The starting design is a 75-residue minibinder that lays its first helix and its strands against MurE, the bacterial UDP-N-acetylmuramoyl-L-alanyl-D-glutamate–2,6-diaminopimelate ligase. All the structures and outcomes here are model predictions, not experimental results.

Target: MLTSGVDIDEAVGNLTALASVEGRLELVAQTKLGAQVLVDYAHTPDGLERSLQACRGFTPGRLILVFGCNGDRDAGKRAEMGRIAVESADFVIVTDGHPRSEDPAAIRGQVLEGAKGAIAVSPRAEAIRQALAQAQAGDTVLIAGFGHENFQVLKDKRVPYSDKATVQTILESERKRQ

Starting binder: MEEVIRRNVRQGRRMVKRFIENNGITDGIIELYVHYYEHEDEDYDTIQVIVVLKYRDKNGNEEELVLVISEEIPQ

Backbone model:
Amino acid sequence: MLTSGVDIDEAVGNLTALASVEGRLELVAQTKLGAQVLVDYAHTPDGLERSLQACRGFTPGRLILVFGCNGDRDAGKRAEMGRIAVESADFVIVTDGHPRSEDPAAIRGQVLEGAKGAIAVSPRAEAIRQALAQAQAGDTVLIAGFGHENFQVLKDKRVPYSDKATVQTILESERKRQ
Amino acid sequence: MEEVIRRNVRQGRRMVKRFIENNGITDGIIELYVHYYEHEDEDYDTIQVIVVLKYRDKNGNEEELVLVISEEIPQ
Repeated sequence: MLTSGVDIDEAVGNLTALASVEGRLELVAQTKLGAQVLVDYAHTPDGLERSLQACRGFTPGRLILVFGCNGDRDAGKRAEMGRIAVESADFVIVTDGHPRSEDPAAIRGQVLEGAKGAIAVSPRAEAIRQALAQAQAGDTVLIAGFGHENFQVLKDKRVPYSDKATVQTILESERKRQ
Repeated sequence: MEEVIRRNVRQGRRMVKRFIENNGITDGIIELYVHYYEHEDEDYDTIQVIVVLKYRDKNGNEEELVLVISEEIPQ
């Protein structure tokens, strides 16, 4: 028997002891057509698979994934991440994570080795724009890897960047055109 | 403030209910949390509704779904 643990008027909690950051899905927007847009921190094969399975569970339409792998990190997981993505989502856009000292195109290429049918799009904001543009009612767009981070790590510098802010800016600019 | 919380609780419950139905979950507990964050250098505050489903999957493994819904409100 499923029950609610807390009434709305009594909902108080300390979330510092909840599941790891990688297990949190954040709904950051809904598109005009009613697609749900979520971000999370998933950046391991197991974490990505769990996030996609969770999203599938509340997605009546298509599951659209935007993600990328990080530079100067375990390159051996890149093709595996790609395989999990295309096995679990209906449409996959491979983009940039934190390229750090590596060539971003090389990282995307390694992910694509495991991601038959996915496309590569850079920069990350453009990948998000394309995912949002194709989302329809009942679809979910999951943007994985950055969670609530507000920077992207490039060669020798960090630039301001947020998945959430990017989604909100894109959706706001589209509402103004209509 | 209360309307923002109620709206987002309904949204989170709707998504979790769909998850429960689609995965055939019959053993679990839903927990709800609300956090209010004041930002000193911004013109908005943030309300987070967090919906946690703790459940047992078909293999008997304990699992957890955590869904966060954040909304900025004017100060």

Along the binder's helix, M15, R18, F19 and N22 gather around target G57 and F58, while I5, R6 and V9 lean on target I8. The first strand hydrogen-bonds through the I30 backbone to the target's N-terminal segment. On the third strand, binder V66 and V68 pair backbone to backbone with target L25 and L27. Each round mutates the template, meaning the best binder so far.

Round 1 makes I5L, R6Y and R18N, which on a quick pass seem to hurt predicted binding. All three lie on the helix, where I5 and R6 rest against target I8, and R18 against target F58 and P60. Asparagine may be too short to cover that second patch, but the variant cannot be placed reliably, so this is a guess. The template stays.

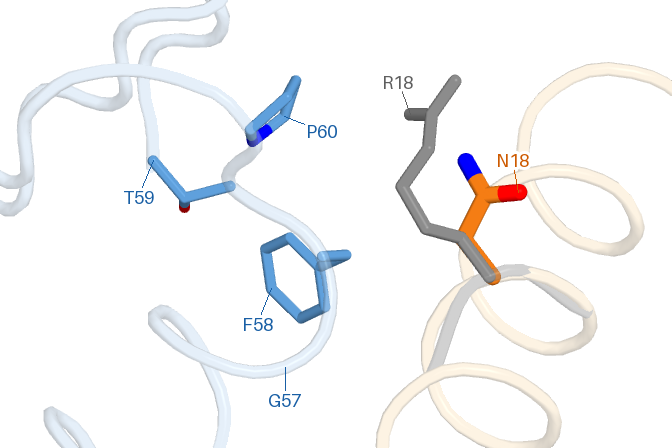
R18N beside target G57, F58 and P60, with the old side chain gray, the new one orange and target residues blue. Throughout, dashed lines are the polar contacts of just the one model drawn; the text goes by what most predictions agree on, which may be fewer bonds.

Round 2 brings F19W, I30F and L32M, and I'd call the set a heavy loser for predicted binding. In the template, F19 fits against target A54 and G57, I30 bonds to the backbone of target T3 and G5, and L32 grazes target V6 and A11. No convincing complex emerges afterward, perhaps because the bulkier side chains hold the backbones apart.

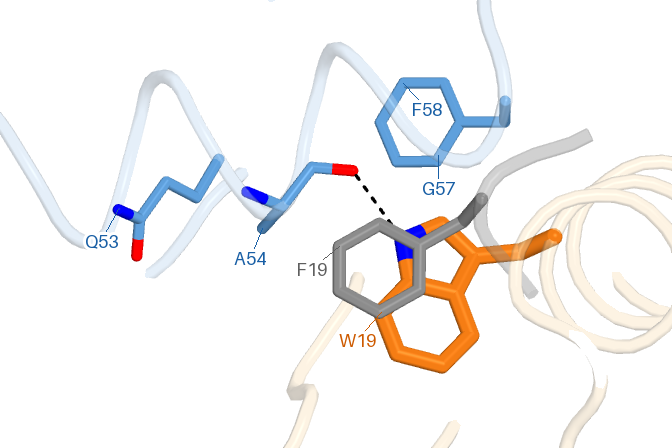
F19W with target Q53, A54, G57 and F58.

Round 3 combines I5L, Q11R, I25K and I29L, and against the template, computed affinity falls sharply. Only I5 has a firm contact to lose, with target I8. Binder Q11 skims target L27, Q30 and Q36, binder I29 skims target L2 and T3, and the binder's loop residue I25 has no steady partner. The variant's position is uncertain, and these contacts don't explain so large a loss.

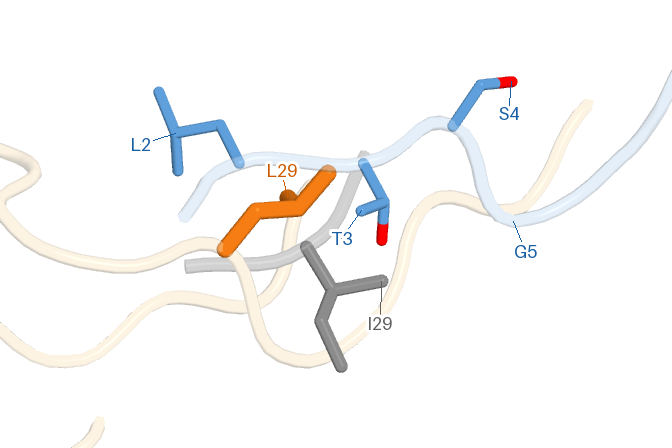
I29L near target L2, T3, S4 and G5, with the variant laid onto the earlier design's pose.

In round 4, introducing F19Y and E64L greatly lowers predicted affinity. Binder E64, on the third strand, has no lasting contact, so I suspect position 19, where an added hydroxyl might fit poorly against target A54 and G57. The variant docks unreliably, though, and neither mutation is tested alone.

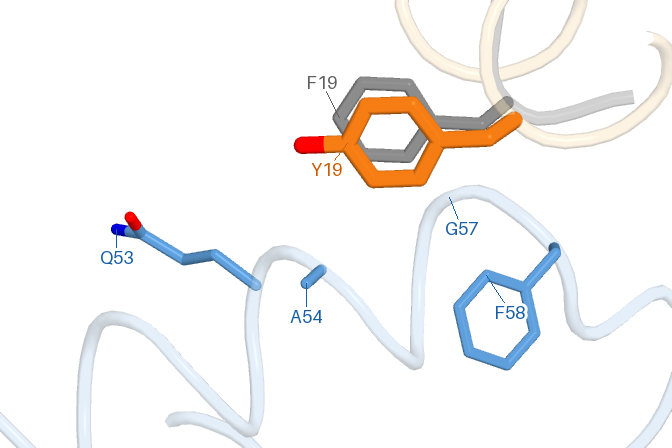
F19Y near target A54, G57 and F58, with the variant superimposed on the earlier design's pose.

With R18M and V34S in round 5, the binder is predicted to grip better. M18 lies on target F58 and P60 as the arginine did, and S34 on the first strand keeps the valine's light touch on target A11. Methionine offers reach without charge, which plausibly suits an aromatic ring and a proline, although the contacts can't apportion the gain. Both mutations enter the template.

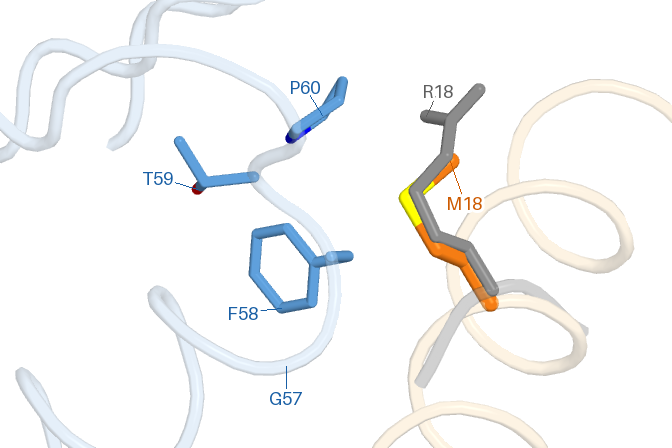
R18M with target G57, F58, T59 and P60.

For round 6's variant, Y33K, H35Y, Y37E and I50D, the modelled interface binds better. On the second strand, position 50 trades a glancing contact with target L18 for a salt bridge to target R24. On the first, Y35 settles against target L18, where the histidine only brushed target T16. Binder E37 now grazes that same leucine, and position 33 has no steady partner before or after. Pairing the arginine's charge while covering the leucine is a reasonable explanation, but the whole binder also shifts. Among other changes, binder M15 gains target L27 and binder L67 gains target F58, while binder S70 loses its hydrogen bond to target E26. All four mutations carry forward.

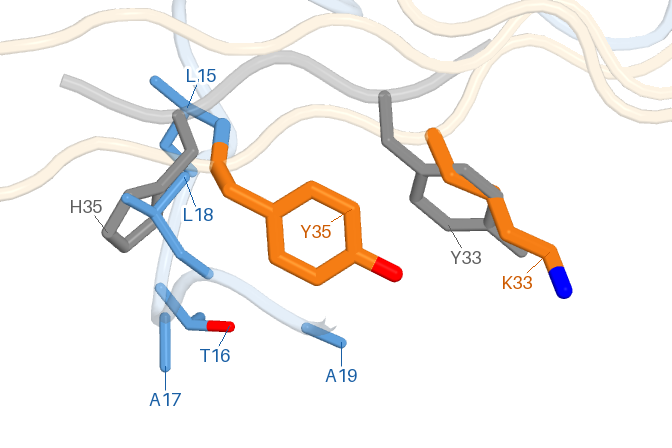
H35Y and Y33K beside the target stretch from L15 to A19.

Round 7 tries N8M, R13S and I20V on the helix, and at first look they hurt predicted binding badly. Position 8 loses a faint contact with target L27, position 13 stays unengaged, and V20 picks up target L2. Nearby, binder Q11 and M15 let go of target Q36 and L27 respectively. A loosened helix could be the trouble, though the third strand both gains and loses contacts.

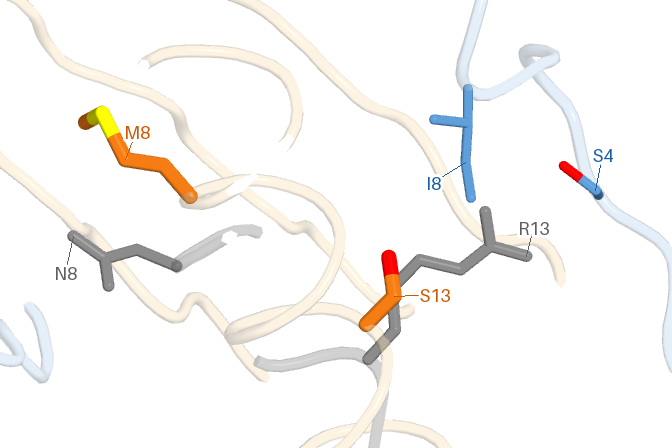
R13S and N8M with target S4 and I8.

Round 8 is I29F, L65K and S70T, which I'd rate a big loss for expected binding. In the template, I29 is unengaged, L65 lies lightly against target L25 and A54, and S70 has a backbone hydrogen bond with target K164. The variant finds no dependable pose. Lysine may be unwelcome beside those nonpolar residues, but I can't separate it from the other mutations.

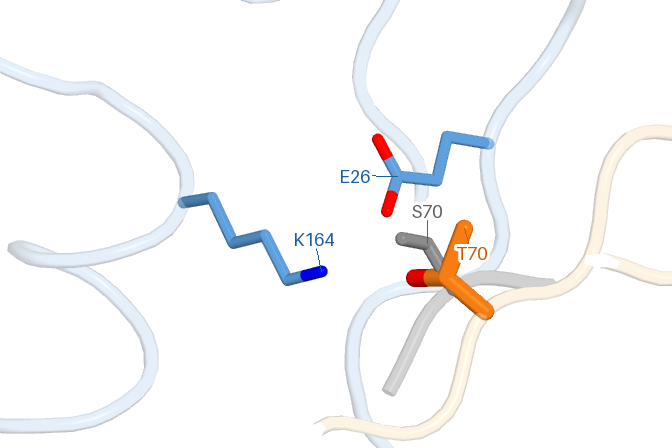
S70T near target E26 and K164, with the variant laid onto the earlier design's pose.

In round 9, Q11N, N23H and I30Q take computed affinity far below the template's. Binder Q11 nestles among target L27, Q30 and Q36, whereas asparagine, a methylene shorter, only just reaches the leucine. H23 lightly touches target Q53 as well as G57, position 30 remains without a steady contact, and the binder shifts. Lost reach at 11 is my best inference.

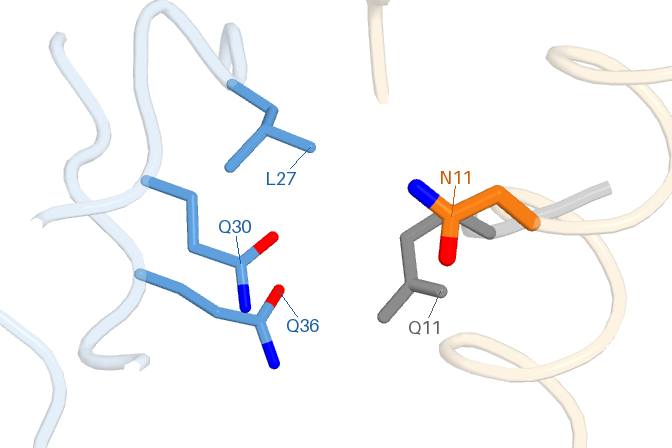
Q11N with target L27, Q30 and Q36.

Introducing R10E, E63D and E72P in round 10 raises predicted affinity. On the third strand, D63 keeps the glutamate's salt bridge to target R50, and positions 10 and 72 make no steady contact either way. A shorter acid might hold the bridge with less flexibility to give up, but the contacts show no clear cause. This becomes the template.

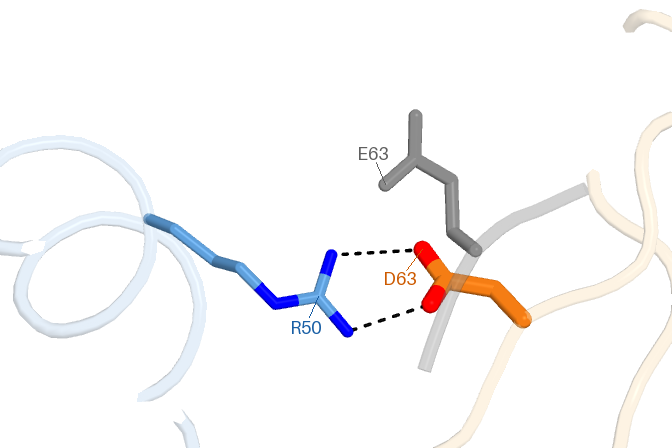
E63D beside target R50.

With L32K, Y36V, V66Q and V68W in round 11, the modelled grip is worse. Binder positions 66 and 68 still pair with target L25 and L27 and lie against target R24, with 68 also on target E26. K32 still grazes target I8, V36 loses a slight contact with target L15, and the pose moves. Valine favors strands, so replacing both may weaken the paired strand even though its contacts survive.

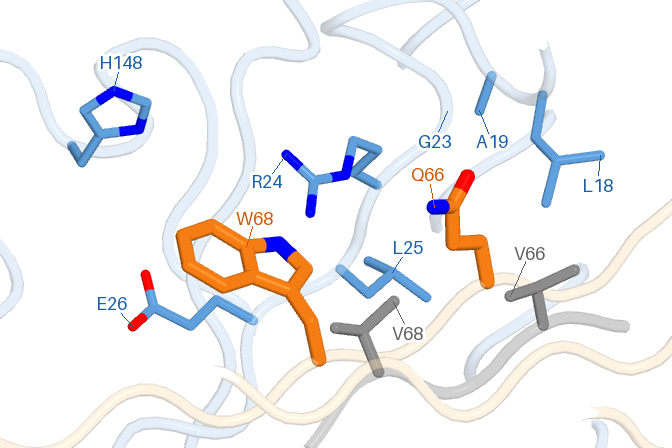
V68W and V66Q with target L18, R24, L25 and E26 among their neighbors.

For the I5V and E37H variant of round 12, the interface is predicted to bind about the same. Neither the helix position nor the strand position holds the target steadily before or after, which may be why both tolerate change despite a shift in pose. The template is kept.

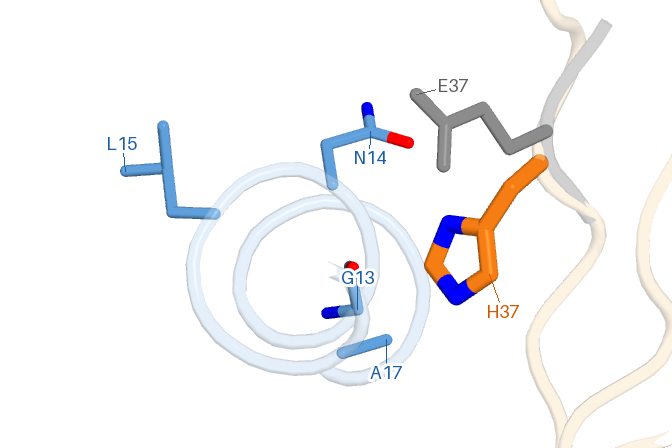
E37H near target G13, N14, L15 and A17.

Round 13 makes I29V, I47V, D50P and I69V, and my quick read is that predicted binding suffers. P50 touches target L15 but gives up the salt bridge to target R24, and proline also fits strands poorly. V69 sits more firmly on target L27, while V29 stays marginal and V47 unengaged. Elsewhere, binder L67 leaves target F58 and binder S70 loses its bond to target K164. New contacts, including binder L32 with target I8, apparently don't compensate.

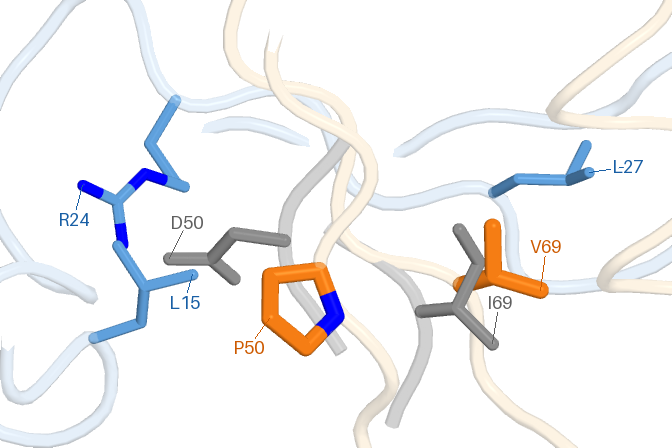
D50P and I69V with target L15, R24 and L27.

Round 14 pairs R13K with S34D, and I'd call it neutral for predicted binding. The old residues merely brush target V6 and A11 respectively, and the new ones have no steady partners. Those peripheral contacts seem dispensable, and the template stands.

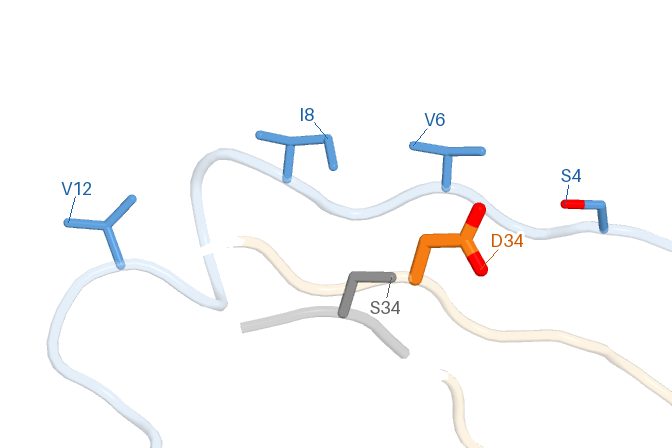
S34D near target S4, V6, I8 and V12.

In round 15, M18W, F19T, L32R and V66W leave expected affinity far under the template's baseline. Together they alter the helix contacts with target A54, G57, F58 and P60, a light touch on target I8, and the strand residue beside target R24 and L25. The variant has no trustworthy placement, and with helix and strand changed at once, I can't assign blame.

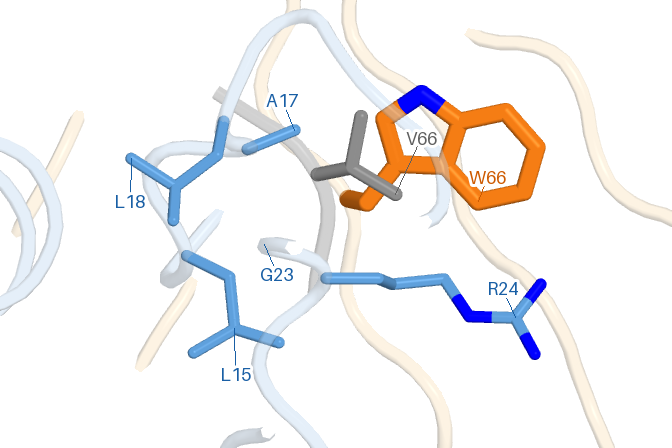
V66W with target L15, L18, G23 and R24.

Putting F19T, I30L, E37V and E64D into the binder in round 16 lowers predicted affinity steeply. In the template, I30 skims target V6 and D7, E37 is unengaged, and E64 has a backbone hydrogen bond with target R50. Threonine probably can't replace the F19 ring against target A54 and G57. Like the other variants at 19, all carrying additional mutations, this one yields no reliable complex.

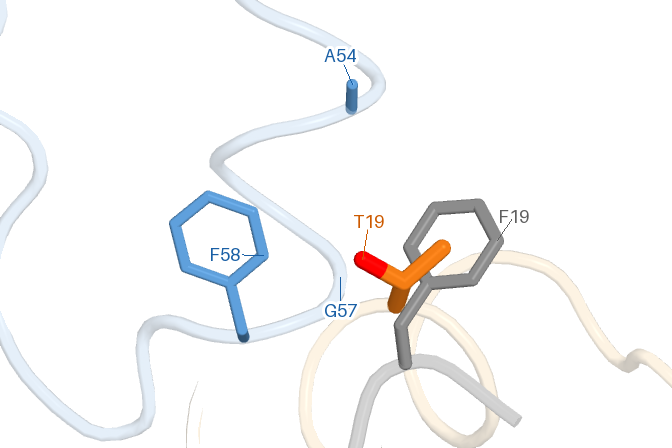
F19T near target A54, G57 and F58, with the variant superimposed on the earlier design's pose.

With S34T, Y35P and D63Q in round 17, the binder is computed to grip far worse. P35 loses target L18, neutral Q63 loses the salt bridge to target R50, and T34 drops a faint contact with target A11. The binder shifts, and its S70 gains hydrogen bonds to target E26 and K164. The missing ring, the missing charge and a proline within the strand could each contribute.

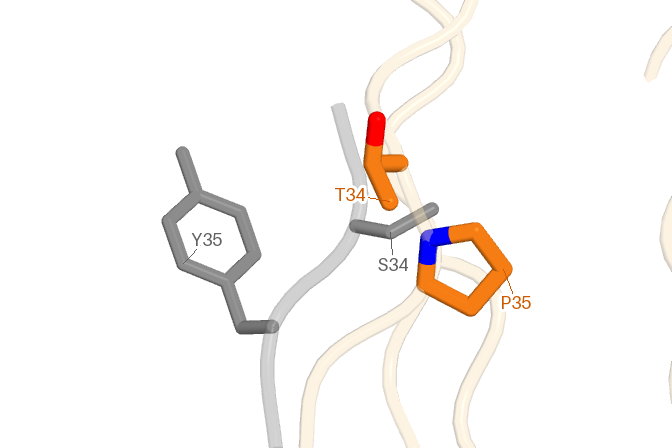
Y35P and S34T with the old binder laid onto the new pose and no target residue close enough to draw.

The best design is therefore the round 10 template, predicted to bind far better than the start. It carries R10E, R18M, Y33K, V34S, H35Y, Y37E, I50D, E63D and E72P.

Final binder: MEEVIRRNVEQGRRMVKMFIENNGITDGIIELKSYYEEHEDEDYDTIQVDVVLKYRDKNGNEDELVLVISEPIPQ

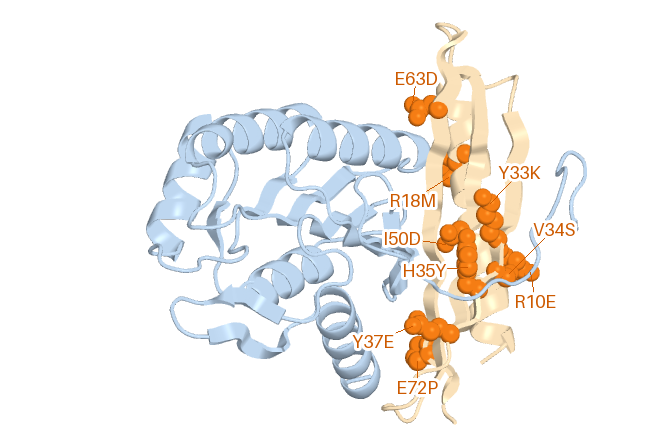
The whole final complex, with the target pale blue, the binder pale orange and side chains that differ from the start as orange spheres.

The predictions favor a binder that covers the target's F58 patch with a helix and pairs a strand with target L25 and L27. Since mutations come in groups, the preferences at single positions are inferences. On the helix, they point to glutamine at 11 reaching target L27 and Q36, methionines at 15 and 18 around target F58, phenylalanine at 19 against target A54 and G57, and asparagine at 22 bonding to that glycine's backbone. On the third strand, they favor valines at 66 and 68 and leucine at 67 against target L25 and F58, flanked by backbone hydrogen bonds linking binder 64 and 70 to target R50 and K164.

Around that core, the favored binder has acids at 50 and 63 for target R24 and R50, and a tyrosine at 35 that joins binder Q48 over target L18. Binder positions 5, 13, 34 and 37 tolerate at least some change. The predictions argue against replacing binder F19, shortening position 11, removing either acid, putting proline at 35 or 50, or swapping the paired valines for larger side chains.